# A nanobody against a DUF4326 domain

The starting design is a 126-residue nanobody modelled across helices and loops of its target, a DUF4326 domain-containing protein from Pseudomonadota. All structures and outcomes here are computed, not measured.

Target: MTAPVRLQLSRRRGFDLQAHSRSLNGLAAVVVARPGRWGNPFRIGVDGDRATCVARFAARLEAQPHALDLTVLRGRNLACWCSLDGPCHADVLLARANA

Starting binder: EVQLVESGGGLVQPGGSLRLSCAASGRTSVIFFMAWYRQAPGKGRELVAGISIDGPTAYADSVKGRFTISRDNAKNTLYLQMNSLRPEDTAVYYCVAQVWLRLRGGLTPPFYILYWGQGTLVTVSS

A model of the two together, with the target as the first chain:
């Protein structure tokens, strides 16, 4: 069973998210960046540092476990703008959707 | 793996104080955020206070000015000083460590892991 991963979106001309996603592990991708329904409403610099904003996103899901229907994310790579070298709310979504 | 052991819960009168402690052990270097959550009977788990690896703290609005989170990095111990306690603070309090594992090779599966202690009961009652 192929494990879904977090992908980083790119503004480079010619970037094709689905082609990129499928070339890595055969899975389709879903964008989880703001302003969409899957975005992190906690903004870095306003609501805390990067770690705090990710933790607050996770706490919101713990408090309201059914507020988002995560089943549509199961088995999909999740794409966000965040660099891959630090935590992102997409990592929280990956863990929760594929549990 | 990370193990978390809470202590300091108990029965206290309204207006009183308690200090919760959480000893962390195991692979603590990968923790990016530590927190206290609480769960009152019939309620969901809610974030009470947290502290980032870099130092910034966050508090639920209901506890701001009354609770103080702190960490002793030398002892790998998280504290919650709870002052001016109210009956609505009655809950099981959980120590929580949030771990993010960055794997070599870039696009390997990320591990976001939430470790929970067993909880310590705080009862605020006359």
């Amino acid at each position: 069973m192929t494990a879904p991963v977090r992908l980083q979106l790119s503004r480079r001309r010619g970037f094709d998210l689905q082609a990129h996603s499928r070339s890595l592990n055969g899975l389709a991708a879903v964008v989880v960046a703001r302003p969409g329904r899957w975005g992190n409403p906690f903004r870095i610099g306003v609501d805390g540092d990067r770690a705090t904003c990710v933790a607050r996103f996770a706490a919101r899901l713990e408090a309201q476990p059914h507020a988002l229907d995560l089943t549509v994310l199961r088995g999909r790579n999740l794409a966000c703008w965040c660099s891959l070298d630090g935590p992102c709310h997409a990592d929280v979504l990956l863990a929760r959707a594929n549990a | 793996e990370v193990q978390l052991v809470e202590s300091g819960g108990g029965l206290v009168q309204p207006g009183g104080s308690l200090r919760l402690s959480c000893a962390a052990s195991g692979r603590t270097s990968v923790i990016f955020f530590m927190a206290w959550y609480r769960q009152a009977p019939g309620k969901g788990r809610e974030l009470v206070a947290g502290i980032s690896i870099d130092g910034p703290t966050a508090y639920a609005d209901s506890v701001k000015g009354r609770f103080t989170i702190s960490r002793d990095n030398a002892k790998n111990t998280l504290y919650l000083q709870m002052n001016s306690l109210r009956p609505e603070d009655t809950a099981v309090y959980y120590c929580v460590a949030q771990v993010w594992l960055r794997l070599r090779g870039g696009l390997t599966p990320p591990f976001y892991i939430l470790y929970w202690g067993q909880g310590t009961l705080v009862t605020v009652s006359s």

Numbering is sequential along each chain, not by an antibody scheme. The binder's CDR1 (F32, F33) and framework lie along the target helix spanning A51 to E62. CDR2 meets target D49, while CDR3 covers the stretch from target D85 to A95 and reaches A3, V5 and L24. Each candidate makes two swaps in the binder, working from the best design so far and being compared with it.

## CDR3 and CDR2 at the acidic patches

Q: Would W to Y at position 100, with P to K at position 110, strengthen binding?

A: No, it is predicted to weaken greatly. Binder W100 rests against target D85, G86, P87 and D91 and hydrogen-bonds to D91, while binder P110 only grazes the target. The candidate has no reliable pose; tyrosine may cover this patch poorly.

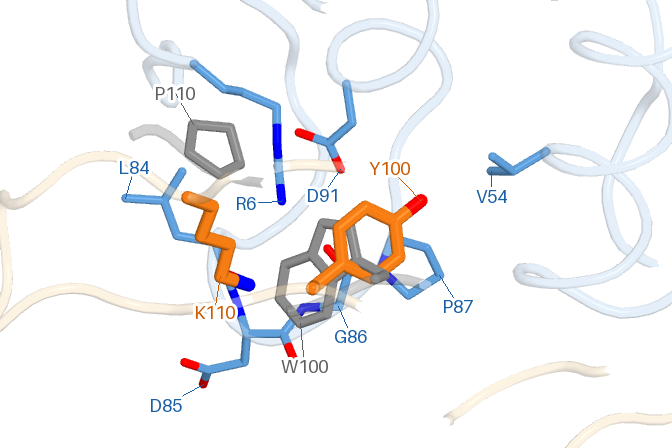
W to Y at position 100 and P to K at position 110 near target R6, P87 and D91, with old side chains gray, new ones orange and target residues blue. Dashes in these pictures mark polar contacts in a single prediction; a bond that most other predictions lack is treated as absent in the text.

Q: Should Q to L at position 98, with W to D at position 100, bind worse?

A: Yes, far worse in the prediction. Binder Q98 normally touches target A55. No dependable pose emerges, but aspartate would replace a broad ring with a negative charge beside target D85 and D91.

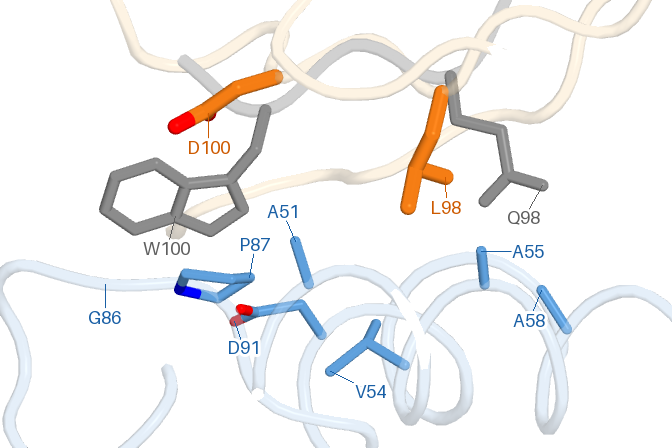
Q to L at position 98 and W to D at position 100 near target A55, P87 and D91.

Q: Is P to K at position 56, with Y to L at position 112, favourable or unfavourable?

A: Strongly unfavourable, as modelled. Binder P56 lies against target D49, and binder Y112 against target D91, V92 and A95. The candidate cannot be placed confidently, leaving the cause open.

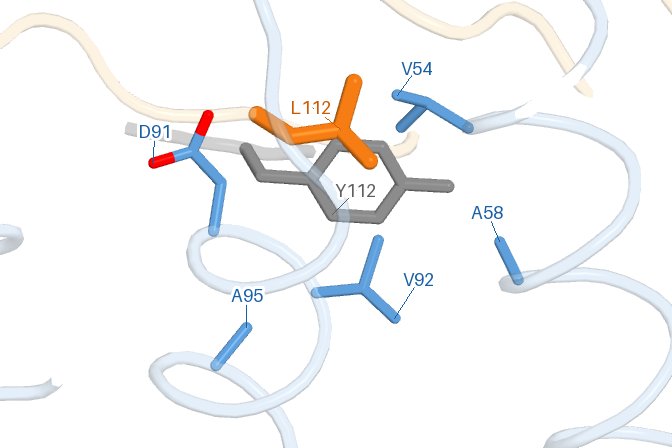
Y to L at position 112 near target D91, V92 and A95.

Q: Does P to D at position 56, with P to R at position 110, make a better, worse or equivalent binder?

A: A better one by prediction, and both swaps carry forward. Binder D56 keeps contact with target D49, adds G48, and hydrogen-bonds to T52 and the D49 backbone. These bonds may outweigh the repulsion between aspartates. Binder R110 hardly engages, but binder R102 gains a salt bridge to target D85.

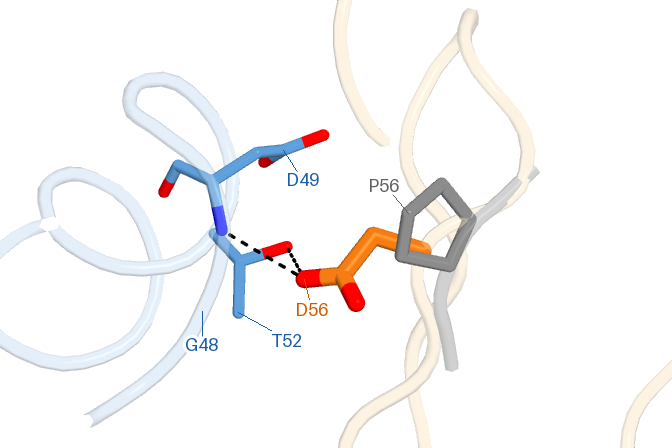
P to D at position 56 near target G48, D49 and T52.

Q: Would S to Y at position 52, with Y to R at position 112, tighten binding?

A: No, it is expected to weaken sharply, and no trustworthy pose appears. Binder S52 hydrogen-bonds to target D49, where tyrosine may be too bulky. Arginine could also disturb packing against target D91 and V92.

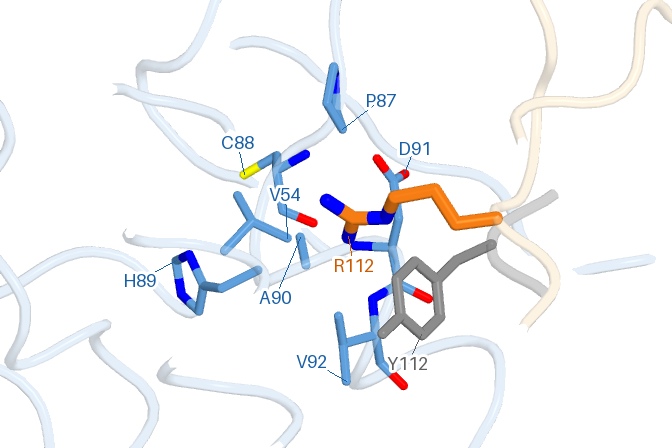
Y to R at position 112, laid onto the earlier design's pose, near target D91 and V92.

Q: Should D to S at position 56, with L to V at position 107, bind less well?

A: Yes, it is predicted to be worse. Binder S56 keeps the hydrogen bond to target T52 but loses the D49 backbone bond and G48 contact. Binder V107 sits more firmly on target L24 than leucine does, while binder W116 leaves target E62. The losses seem to outweigh the gain.

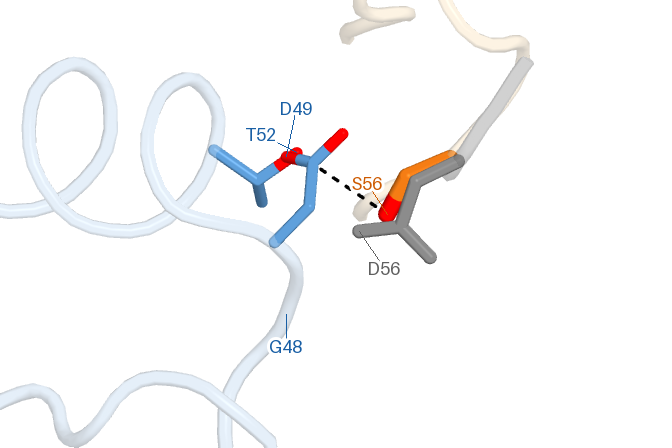
D to S at position 56 near target G48, D49 and T52.

## CDR1 and the target helix

Q: Is F to M at position 33, with R to Q at position 102, favourable or unfavourable?

A: Very unfavourable in the model. Binder M33 retains phenylalanine's contacts with target T52 and A55. Binder Q102 loses arginine's salt bridge to target D85 and hydrogen bond to the L84 backbone. That is the more visible loss, though either swap could matter.

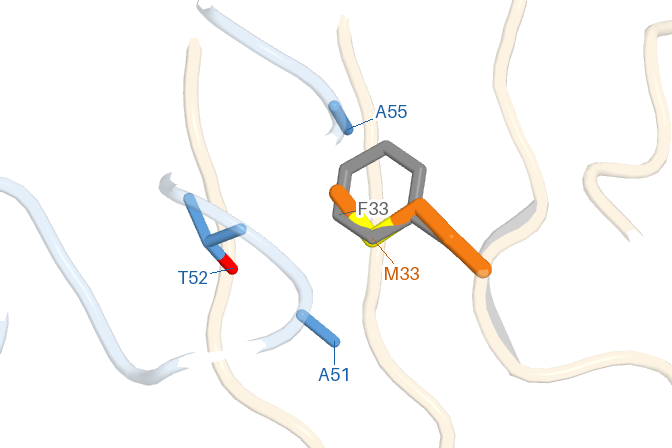
F to M at position 33 near target A51, T52 and A55.

Q: Is F to L at position 32, with R to H at position 102, better, worse or equivalent?

A: Much worse, as computed. Binder F32 spans target A51, V54 and P87, whereas leucine reaches only P87. Binder H102 makes no lasting contact, so the grip probably loosens in both places.

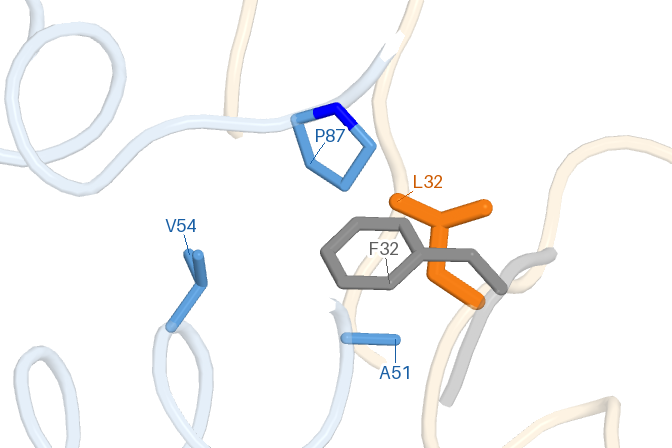
F to L at position 32 near target A51, V54 and P87.

Q: Would F to I at position 32, with D to K at position 54, strengthen binding?

A: No, predicted binding stays about the same, and neither swap is kept. Binder I32 holds target A51 and P87 but loses V54. Binder K54 only brushes target D49, yet removes a like-charge pairing. A small loss and gain may cancel.

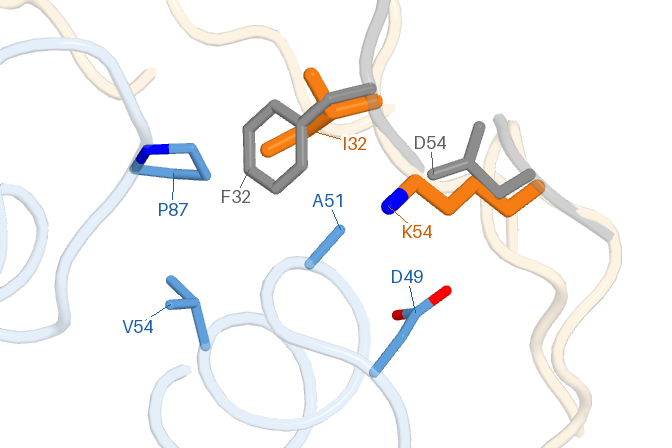
F to I at position 32 and D to K at position 54 near target D49, A51, V54 and P87.

## Around target D85 and D49

Q: Should D to N at position 56, with W to M at position 100, bind worse?

A: Yes, far worse by prediction, with no settled pose. Asparagine could still hydrogen-bond near target T52, but methionine lacks tryptophan's ring and its donor for target D91, making it the likelier cause.

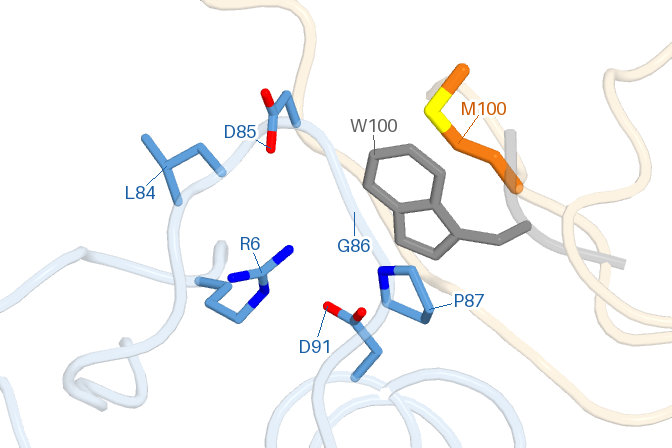
W to M at position 100 near target D85, G86, P87 and D91.

Q: Is Q to V at position 98, with R to Y at position 102, favourable or unfavourable?

A: The prediction is strongly unfavourable, and the pose uncertain. Valine may fall short of target A55, and tyrosine cannot form arginine's salt bridge to target D85.

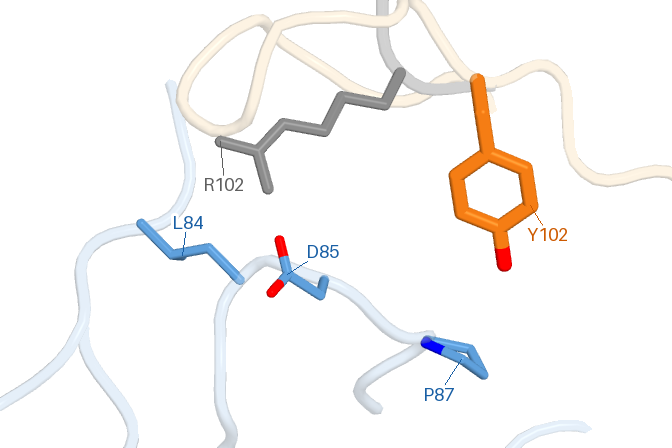
R to Y at position 102 near target L84, D85 and P87.

Q: Is S to Y at position 52, with A to Y at position 58, better, worse or equivalent?

A: Far worse in the model. Binder S52 bonds to target D49, and binder A58 skims target T52 and R56. Two large rings may crowd this area, though there is no reliable pose to confirm it.

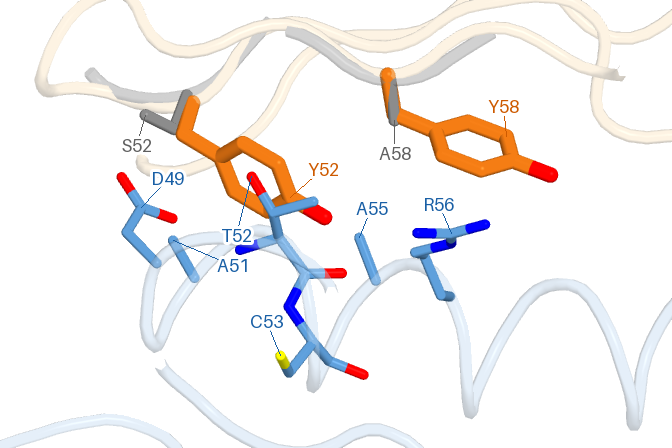
S to Y at position 52 and A to Y at position 58, laid onto the earlier design's pose, near target D49, T52 and R56.

Q: Would F to L at position 33, with S to D at position 52, make binding stronger?

A: No, a large weakening is predicted, without a convincing pose. Leucine may cover target T52 and A55 less fully, and aspartate would put a like charge where serine hydrogen-bonds to target D49.

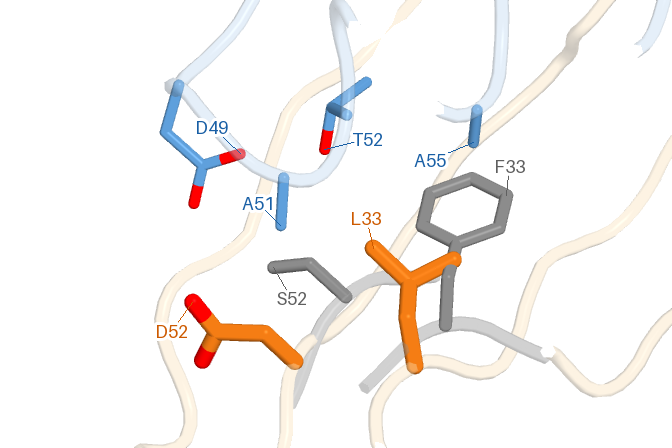
F to L at position 33 and S to D at position 52 near target D49, T52 and A55.

## The flanks of CDR3

Q: Should A to L at position 58, with Y to R at position 112, bind worse?

A: Yes, it is expected to be much worse. Binder L58 now packs against target T52 and R56, and binder F33 gains target A51. However, binder R112 loses target V92 and scarcely meets D91. Binder F32 leaves target A51 and V54, and binder Y37 leaves target A59, suggesting a wider shift.

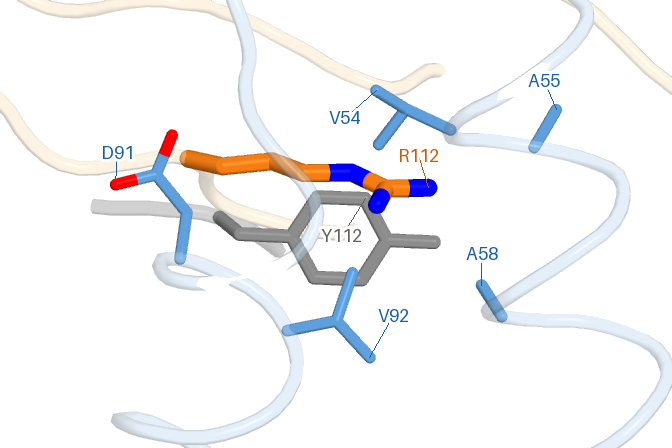
Y to R at position 112 near target V54, D91 and V92.

Q: Is Q to T at position 98, with P to Y at position 109, favourable or unfavourable?

A: Highly unfavourable, as computed. Binder Q98 touches target A55, and binder P109 touches target A3. Losing proline's rigidity might reshape CDR3, but without a dependable pose the contacts cannot explain the result.

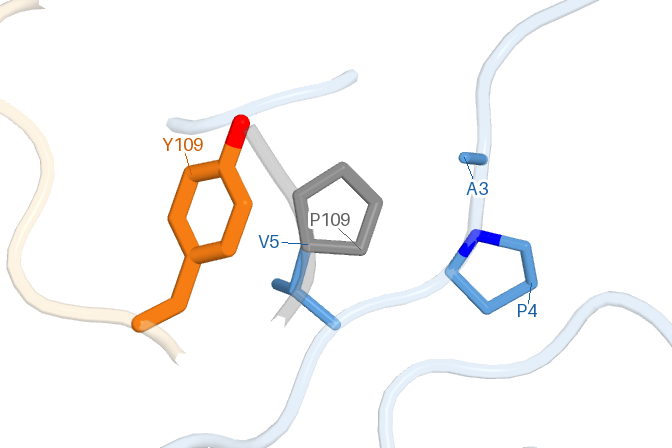
P to Y at position 109, laid onto the earlier design's pose, near target A3, P4 and V5.

Q: Is R to S at position 110, with Y to V at position 112, better, worse or equivalent?

A: Better by prediction, and both swaps are kept. Binder S110 hydrogen-bonds to target D91, which arginine only grazes. Binder V112 retains packing on target D91 and V92 and adds a backbone-to-backbone bond with D91. Binder F111 gains target A95, although binder R102 loses its salt bridge. Smaller side chains may let the loop settle closer.

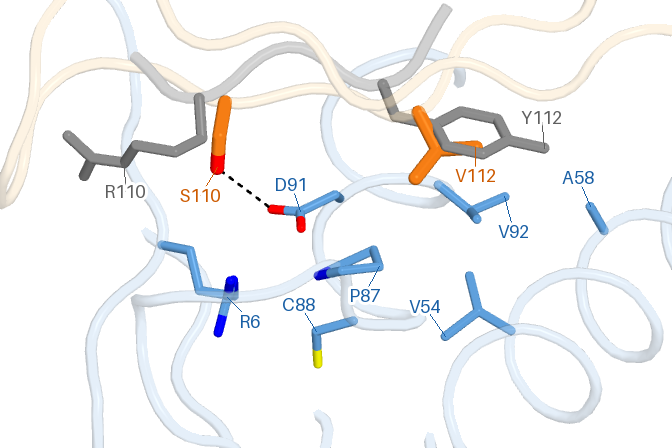
R to S at position 110 and Y to V at position 112 near target R6, D91 and V92.

## The whole interface

The overall best carries P to D at position 56, P to S at position 110 and Y to V at position 112. It is predicted to bind far better than the start, with a confidently modelled interface.

Final binder: EVQLVESGGGLVQPGGSLRLSCAASGRTSVIFFMAWYRQAPGKGRELVAGISIDGDTAYADSVKGRFTISRDNAKNTLYLQMNSLRPEDTAVYYCVAQVWLRLRGGLTPSFVILYWGQGTLVTVSS

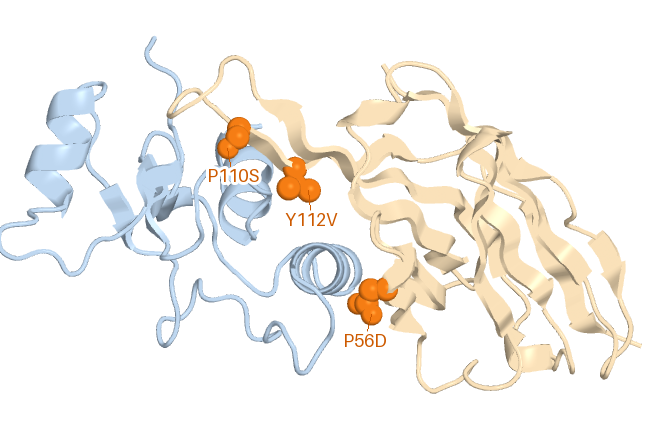
The final complex, with the target pale blue, the binder pale orange and side chains that differ from the start as orange spheres.

Because the swaps come in pairs, preferences at single positions are inferences. Around target D91, the predictions favour the broad, hydrogen-bonding ring of binder W100, together with small polar S110 and compact hydrophobic V112. Near target D49 and T52, they favour short hydrogen-bonding side chains, binder S52 and D56. Along the target helix, they favour hydrophobic cover from binder F32 and F33, with Q98 retained; isoleucine at 32 is tolerated alongside K54.

The predictions argue against replacing binder W100 or Q98, putting tyrosine or aspartate at 52, or putting arginine at 112. They also favour keeping binder R102, since every candidate replacing it fares much worse, even though the best design does without its salt bridge.